The starting design was an antibody Fv directed at a bacterial DUF493 domain-containing protein.

Target: MTTQPPDPKLTMVYPCAWVFKVIGADPAALRAAAAEVFGDTPCAISTSNSSRTGRYHCLNLQVAVADEATRQTFHHQLKQHAAVKLVL

Starting design: VH: QVQLVQSGAEMKKPGSSVKVSCKASGGTSKLRGVDWVRQAPGQGLEWMGGIYLTLNFTKYAEKFQGRLTITADRATNTAYMELSSLRFEDTAIYYCARIGSNFVVDNDSDYWGQGTLVTVSS VL: DIVMTQSPLSLPVTPGEPASISCRSNQSILQDNPIGFLNWYLQRPGQSPQVLIYFVDDRAPGVPDRFSGSGSGTDFTLKISRVEAEDVGVYYCMQIVLFTLTFGPGTKVDIK

Co-folded model of the target and the binder:
């Protein structure tokens, strides 16, 4: 079982681990979207949850980011992906 | 089945440079980043650095900063390392490896090249 | 700097007997960087390294179930439930933290 990710606000220096929280209807499609966006970048799923009704699934995606521009690019690419309803 | 094929053995003099290639073929042929790992005779594995193509980012071990350059050519599906200012202790087998680190899906795997012997002698 | 150690460095074995290799990091990766990958590799004589275990305890495809990994924090273990003659070689633990890889010094497993 993976632990909760550290609070990124306490790490002032890149590179660092970042957690993207993504929400969508299809957990397999969410995983595929993350794999596509992150490519060869070190990443893993830290937690996976579903809503009370089972209609929505949340994945906490940990990824290594080299700088803030990279983090923002990943955020944008996840947000634009059809399988991803929301990025927190 | 991905294969990483490296260039052949090199004989070098101290103070010179060596460039080793690592070409990906077979299986999924799309070039991913690679790591370079060396092994001196009778010694363990030593990570030198890696290149990450999605991020366009290269990380070097502190020991090699300043004399190691890692590049990739997407058109030829080939990664390179170049080590300058060679010393006798740089004699080693140099491996390229695609080390599995994307675990949001179940099928990320390691692939290692066959190794390239670089001998540094007078 | 992250330093990895292994114990023992040399492990003579008798086929059919169990074997255990320890790996220790001087820092807990999971506490500071939750993307902590600890892998185990086998390098047979004259060959490139091959991965045995991903992410502490996930066997790579084709690796026999006599190999198992465990551990957390700074302490990790590779176990071979029944050593076979083909298991000789040098075993390395390796830690991935962000973009940096660190290998342990290796444990040479050889037949008595």
């Amino acid at each position: 079982m993976t632990t909760q990710p550290p609070d990124p606000k306490l790490t002032m220096v890149y590179p660092c681990a970042w957690v993207f929280k993504v929400i969508g209807a299809d957990p397999a499609a969410l995983r595929a979207a993350a794999a596509e966006v992150f490519g060869d970048t070190p990443c893993a799923i830290s937690t996976s949850n579903s809503s009370r009704t089972g209609r929505y699934h949340c994945l906490n995606l940990q990824v290594a980011v080299a700088d803030e521009a990279t983090r923002q690019t990943f955020h944008h690419q996840l947000k634009q992906h059809a399988a991803v309803k929301l990025v927190l | 089945q991905v294969q990483l094929v490296q260039s052949g053995a090199e004989m070098k003099k101290p103070g010179s440079s060596v460039k080793v290639s690592c070409k990906a073929s077979g299986g999924t042929s799309k070039l991913r980043g690679v790591d370079w790992v060396r092994q001196a005779p009778g010694q363990g594995l030593e990570w030198m650095g890696g290149i990450y193509l999605t991020l366009n980012f290269t990380k070097y071990a502190e020991k090699f900063q300043g004399r190691l350059t890692i590049t990739a050519d997407r058109a030829t599906n080939t990664a390179y390392m170049e080590l300058s200012s060679l010393r006798f202790e740089d004699t080693a087998i140099y491996y390229c490896a695609r080390i599995g680190s994307n675990f949001v899906v179940d099928n990320d795997s390691d692939y290692w090249g066959q190794g390239t012997l670089v001998t540094v002698s007078s | 700097d992250i330093v990895m150690t292994q114990s023992p460095l040399s492990l003579p074995v008798t086929p059919g007997e169990p074997a255990s290799i320890s790996c220790r990091s001087n820092q807990s990766i999971l506490q500071d960087n939750p993307i902590g990958f600890l892998n185990w590799y086998l390098q047979r004589p004259g060959q490139s390294p091959q991965v045995l275990i991903y992410f502490v305890d996930d066997r790579a495809p084709g690796v026999p179930d006599r190999f198992s990994g465990s551990g957390s924090g700074t302490d990790f273990t590779l176990k071979i439930s029944r050593v076979e003659a083909e298991d000789v070689g040098v075993y390395y633990c390796m830690q991935i933290v962000l973009f940096t890889l660190t290998f342990g010094p290796g444990t040479k497993v050889d037949i008595k």

Numbering runs sequentially along each chain rather than following an antibody scheme. Binder residues are marked VH or VL, and unmarked residues belong to the target. All structures and binding effects here were computed, and only experiment could confirm them.

CDR-H1 and CDR-H2 gathered around D40, in the target loop running from G39 to P42, and CDR-H2 also reached the helical residues T70 and F74. CDR-H3 paired its backbone with the strand at C43 and leaned on the helix carrying R31, A34 and A35. CDR-L1 and CDR-L3 covered a patch around P15, A17 and A64. Each new design was built on the best so far, called the reference, and compared with it.

## Design 1: VH L53D

VH L53, in CDR-H2, hydrogen-bonded to D40 through its backbone. Once VH L53D was made, the interaction was predicted to be severely undermined. The complex could no longer be modelled with confidence. A carboxylate placed beside D40 would probably repel it. The starting design remained the reference.

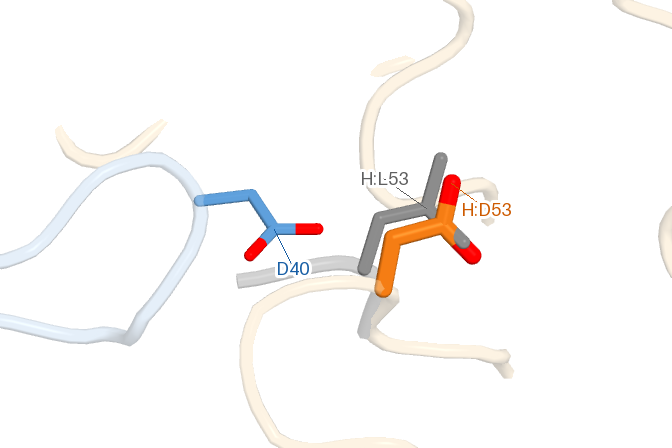
VH L53D beside D40, with the old side chain in gray, the new one in orange and the target in blue. Each close-up shows one of several predicted models, with close polar atoms joined by dashes; some don't hold up in repeat predictions, and the text doesn't count them.

## Design 2: VH T54I

VH T54, in CDR-H2, rested against F38 and F74 and hydrogen-bonded to both the side chain and backbone of D40. The computed effect of VH T54I on binding was unfavorable. No reliable binding arrangement emerged, and the mutation was dropped. Isoleucine keeps threonine's branching but lacks its hydroxyl, which the D40 loop likely needed.

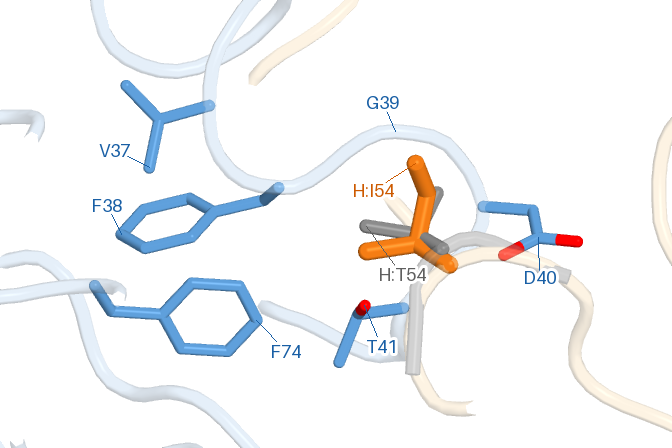
VH T54I with F38, D40 and F74.

## Design 3: VH F103Y and VL F55Y

VH F103, in CDR-H3, paired backbone to backbone with C43, while VL F55, in CDR-L2, had no lasting target contact. Modelled binding after VH F103Y and VL F55Y remained comparable. VH Y103 kept the pairing and also touched A44, and VL Y55 stayed out of the interface. Neither added hydroxyl found a target partner, which may explain the indifference. Neither mutation was kept.

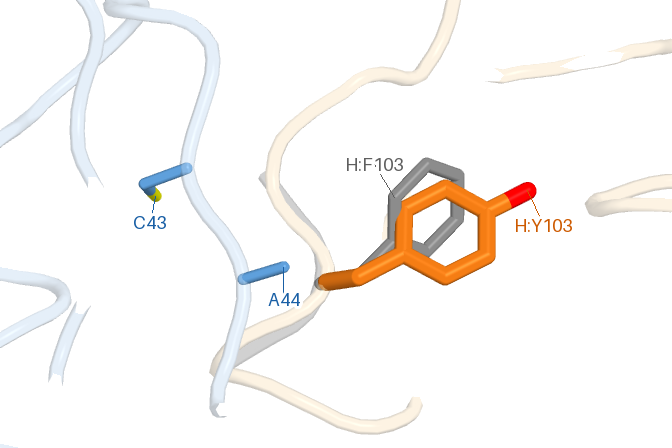
VH F103Y with C43 and A44.

## Design 4: VH V104T

VH V104, in CDR-H3, lay between the helix at A34 and A35 and the strand from C43 to I45. With VH V104T in place, the predicted interaction was preserved. Threonine still touched A34, A35 and I45, and VL I35 gained contact with A64. A similarly shaped but more polar side chain seemed tolerable here. The reference did not change.

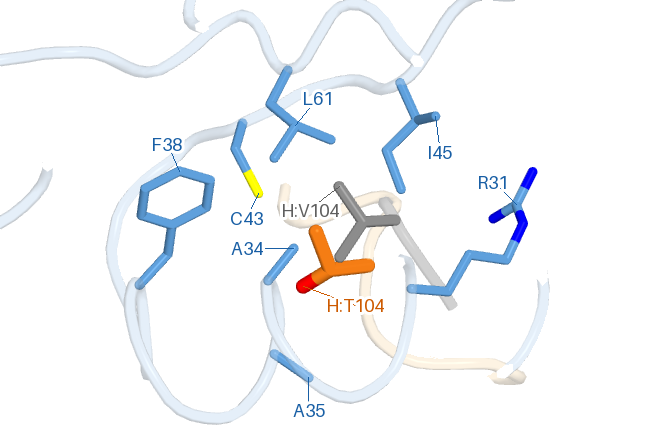
VH V104T with A34, A35, C43 and I45.

## Design 5: VH L55Y

VH L55, in CDR-H2, sat against T41, T70 and F74. VH L55Y had an unfavorable effect on predicted binding. Tyrosine kept those neighbors and reached A66, while VH Y52 picked up D40 and the backbone of VL P34 bonded to Q62. The added contacts did not explain the loss, though the larger, more polar ring may have fitted poorly. The mutation was discarded.

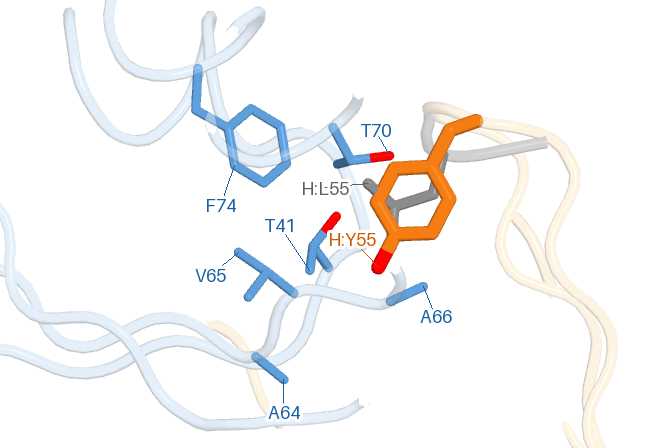
VH L55Y with T41, A66, T70 and F74.

## Design 6: VH V104I

VH V104I enlarged the valine lying against A34, A35 and C43 to I45. Computed binding remained comparable. Isoleucine lost A35 but extended to R31, F38 and L61. Filling more of the space between helix and strand apparently brought no net benefit, and valine stayed.

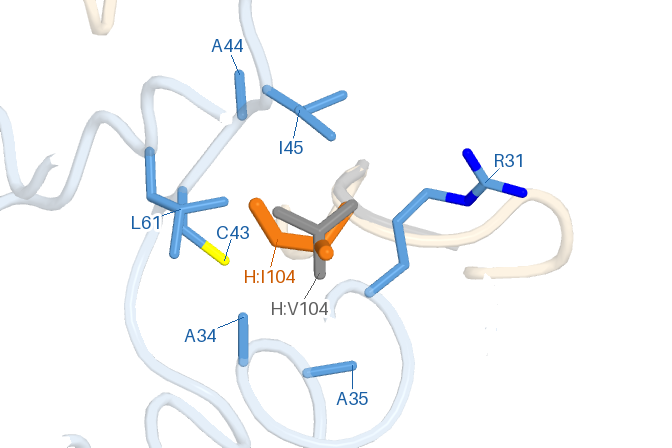
VH V104I with R31, A34, I45 and L61.

## Design 7: VH S101T and VH V105A

In CDR-H3, VH S101 touched P42 and paired with the C43 backbone, and VH V105 leaned on R31 and A35. Once VH S101T and VH V105A were made, the modelled interaction was strengthened.

VH T101 kept the serine's contacts. The backbones of VH A105 and VH V104 now hydrogen-bonded to R31, VH N102 bonded to the A35 backbone, and VH Y52 touched D40. The smaller alanine may have let the loop settle against the helix, or threonine may have steadied its extended shape, but the two were not tested separately. This design became the reference.

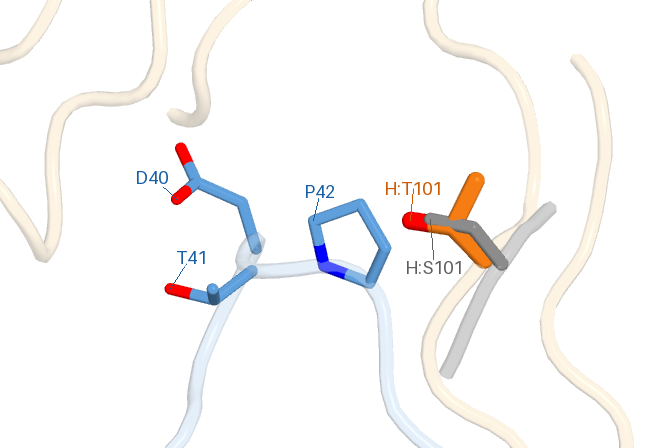
VH S101T with D40, T41 and P42.

## Design 8: VL F99Y

VL F99, in CDR-L3, nestled among P15, T41, P42 and A64 to A66. The predicted effect of VL F99Y was unfavorable. Tyrosine hydrogen-bonded to the A64 backbone but lost T41 and V65. VL F37 gained P42, while VH L55 lost T41. The new bond probably did not repay the cost of fitting a hydroxyl into a largely nonpolar site. Phenylalanine was retained.

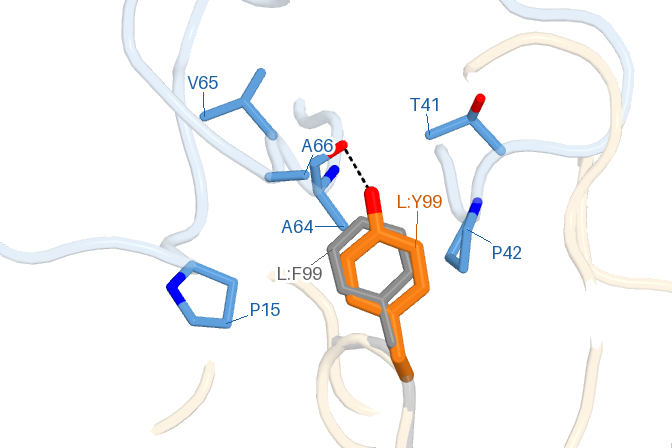
VL F99Y with P15, T41, P42 and A64 to A66.

## Design 9: VL V56I

VL V56, in CDR-L2, made no consistent contact with the target. Modelled binding after VL V56I was about the same. Isoleucine made none either, as might be expected of a conservative change away from the interface. It was not carried forward.

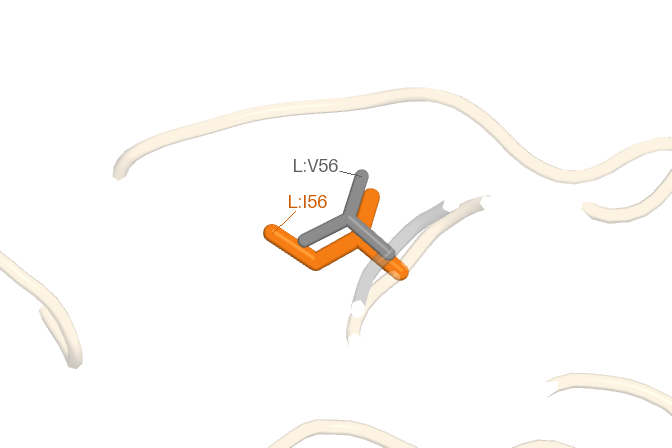
VL V56I, with no target residue near enough to draw.

## Design 10: VL P34V and VL I35V

In CDR-L1, VL P34 touched A17, and VL I35 touched P42, C43, Q62 and V63. With VL P34V and VL I35V, the computed interaction was preserved. VL V34 bonded to Q62 through its backbone, and VL V35 traded C43 for A17 and A64. VL N33 paired with the A17 backbone, and VL F37 met P42. The loop seemed able to rearrange without net gain, and the reference stood.

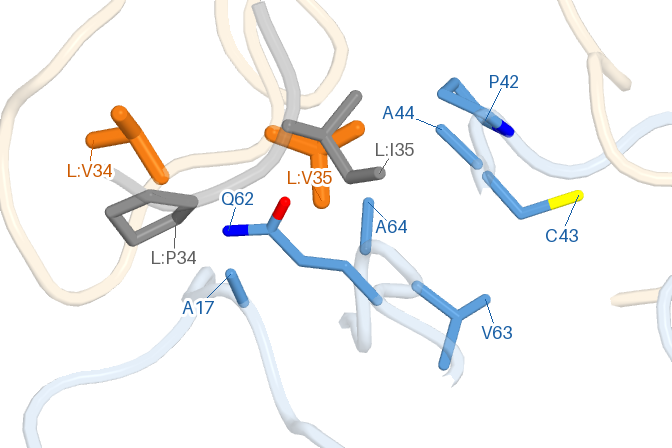
VL P34V and VL I35V with A17, P42, Q62, V63 and A64.

## Design 11: VH Y52A and VL P34M

VH Y52, in CDR-H2, lay against D40 and P42, and VL P34 against A17. The effect of VH Y52A with VL P34M on predicted binding was strongly unfavorable. The model gave no trustworthy placement of the binder. Removing the ring from the D40 loop was a plausible cause, but the long methionine could also have disrupted CDR-L1. Both mutations were dropped.

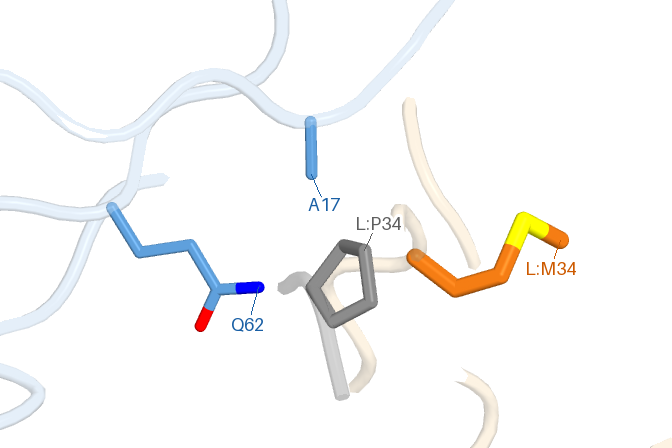
VL P34M with A17 and Q62.

## Design 12: VH T54N

VH T54N replaced the threonine that touched F38 and F74 and hydrogen-bonded to D40. Computed binding deteriorated. Asparagine only grazed D40, VH L53 lost its bond to that residue, VH L55 lost T70, and VH V104 lost F38. New contacts, including a salt bridge from VH R32 to D40, evidently did not compensate. Since isoleucine also fared poorly, the site probably needed threonine's combination of compact shape and hydroxyl. Threonine stayed.

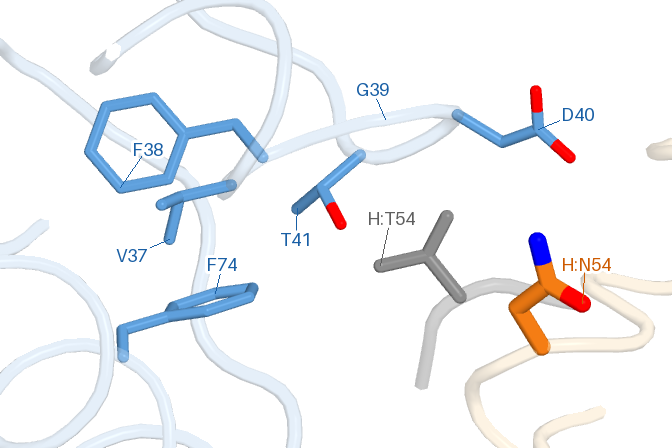
VH T54N with F38, G39, D40 and F74.

## Design 13: VH L55I and VH V104A

VH L55 touched T41, T70 and F74. VH V104 by now bonded to R31 through its backbone and contacted R31, A34, A35, F38, C43, A44 and L61. Once VH L55I and VH V104A were made, the interaction was predicted to be strengthened.

VH I55 kept T70 and F74, VH A104 kept only A34 and A35, and VH T54 lost F74. The shrinking contacts offered no clear explanation. Relief of crowding was possible, but neither mutation could be credited alone. The pair entered the reference.

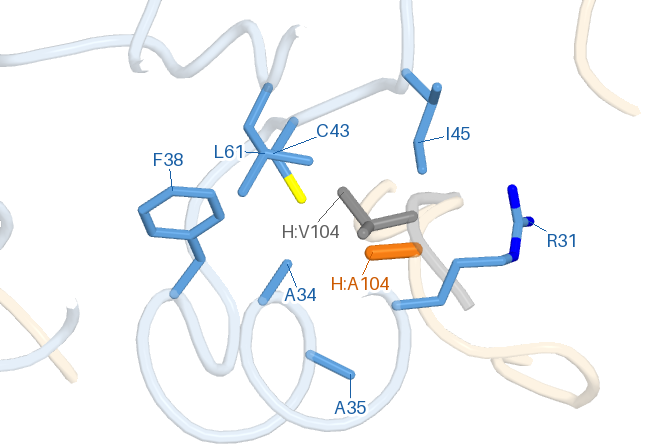
VH V104A with R31, A34, A35, F38 and C43.

## Design 14: VH F103E

VH F103 hydrogen-bonded to R31 and C43, in both cases through its backbone. The modelled effect of VH F103E was favorable. Glutamate kept those bonds, lay against I45 and hydrogen-bonded to its backbone. A flexible polar side chain could probably satisfy the strand edge in a way that phenylalanine and tyrosine could not. This became the reference.

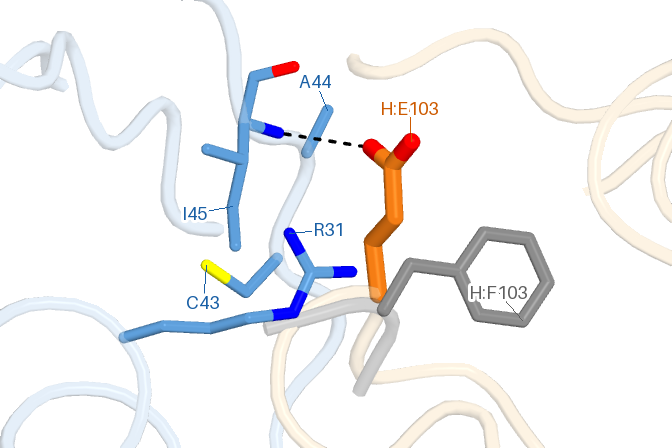
VH F103E with R31, C43, A44 and I45.

## Design 15: VH G100R

VH G100, in CDR-H3, had no persistent target contact. Predicted binding after VH G100R improved. The arginine's only notable relation to the target was proximity to the like-charged R31, which could not account for a gain. Replacing glycine may have stiffened the loop, but that was conjecture. The mutation was carried into the reference.

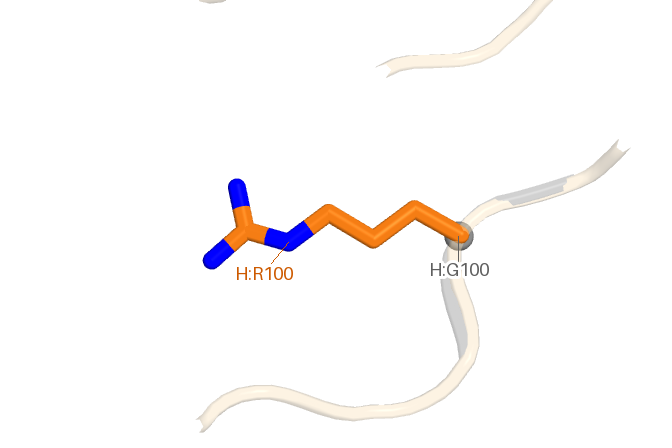
VH G100R, with no target residue close enough to be shown.

## Design 16: VH L53M and VH E103D

The VH L53 backbone bonded to D40, while VH E103 bonded to R31, C43 and I45. With VH L53M and VH E103D, the computed interaction was undermined.

VH D103 kept the glutamate's bonds and added contact with A44. VH M53, however, lost hold of the target, and VH T54 lost G39 and part of its hydrogen bonding to D40. VH R98 formed a salt bridge with D40, but the like-charged VH D108 also came near. This pattern suggested a disturbance in CDR-H2, although neither mutation was isolated. Neither was kept.

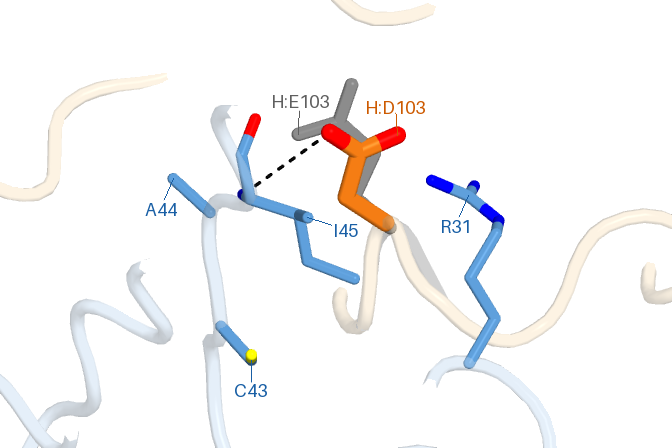
VH E103D with R31, C43, A44 and I45.

## Design 17: VL D32P

VL D32, in CDR-L1, only brushed Q62. VL D32P had essentially no effect on predicted binding. Proline made no lasting target contact, while VL I35 gained A17 and V63. The aspartate had probably contributed little, and the reference was unchanged.

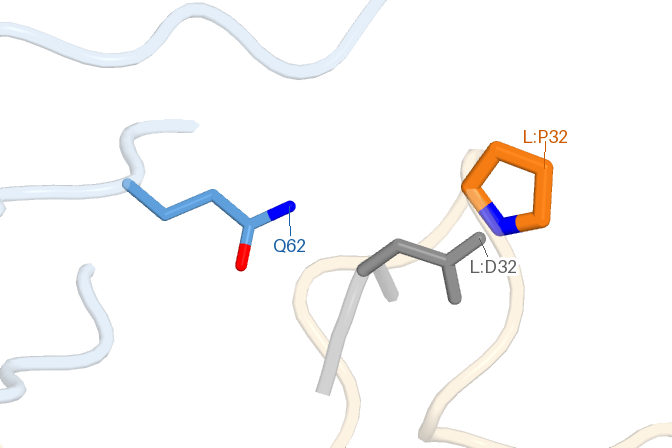
VL D32P near Q62.

## Design 18: VH Y52F

VH Y52 rested on D40 and P42. Modelled binding after VH Y52F remained comparable. Phenylalanine made the same contacts, suggesting that the hydroxyl was dispensable so long as the ring remained. Tyrosine stayed.

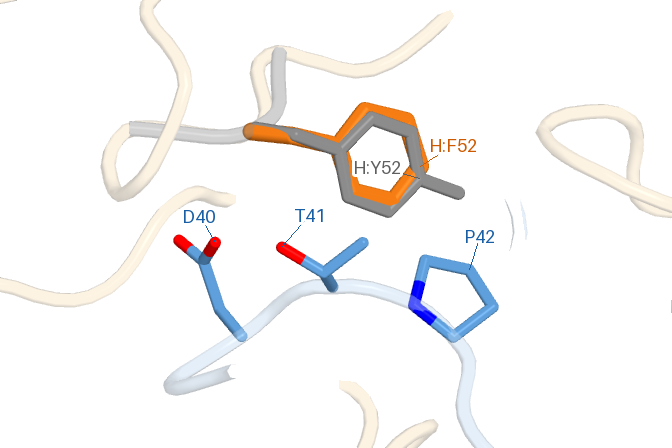
VH Y52F with D40, T41 and P42.

## The final design

The best overall was design 15, which carried VH L55I, G100R, S101T, F103E, V104A and V105A, with VL unchanged.

Final design: VH: QVQLVQSGAEMKKPGSSVKVSCKASGGTSKLRGVDWVRQAPGQGLEWMGGIYLTINFTKYAEKFQGRLTITADRATNTAYMELSSLRFEDTAIYYCARIRTNEAADNDSDYWGQGTLVTVSS VL: DIVMTQSPLSLPVTPGEPASISCRSNQSILQDNPIGFLNWYLQRPGQSPQVLIYFVDDRAPGVPDRFSGSGSGTDFTLKISRVEAEDVGVYYCMQIVLFTLTFGPGTKVDIK

It was predicted to bind far better than the starting design, and its interface was modelled with confidence. That interface also included a salt bridge between VH D106 and R31.

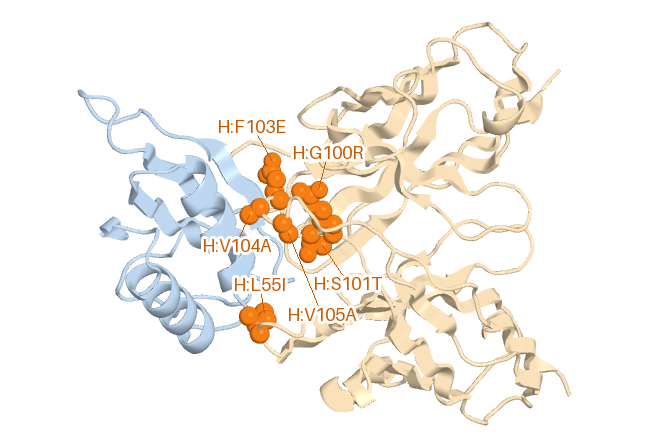
The whole final complex, with the target in pale blue, the binder in pale orange and side chains that differ from the start as orange spheres.

## What the predictions favored

At the D40 loop, the predictions favored an intact hydrogen-bonding network from VH G33, L53 and T54. That meant threonine at VH 54, leucine at VH 53 and an aromatic ring at VH 52. They disfavored an acid at VH 53 and either isoleucine or asparagine at VH 54.

Along the strand from C43 to I45, they favored backbone pairing through VH 101 and 103, with glutamate at VH 103 also bonding to I45. Against the neighboring helix, small alanines sufficed at VH 104 and 105, though each arrived with another mutation. Arginine at VH 100 was favored over glycine for reasons the contacts left open.

The largely nonpolar sites suited an aliphatic residue at VH 55, against T70 and F74, and phenylalanine at VL 99, among P15, P42 and A64. Tyrosine was disfavored at both, despite offering an extra contact or hydrogen bond. Overall, the predictions favored preserving the grip on D40 and the strand edge, and avoiding added bulk in these two sites.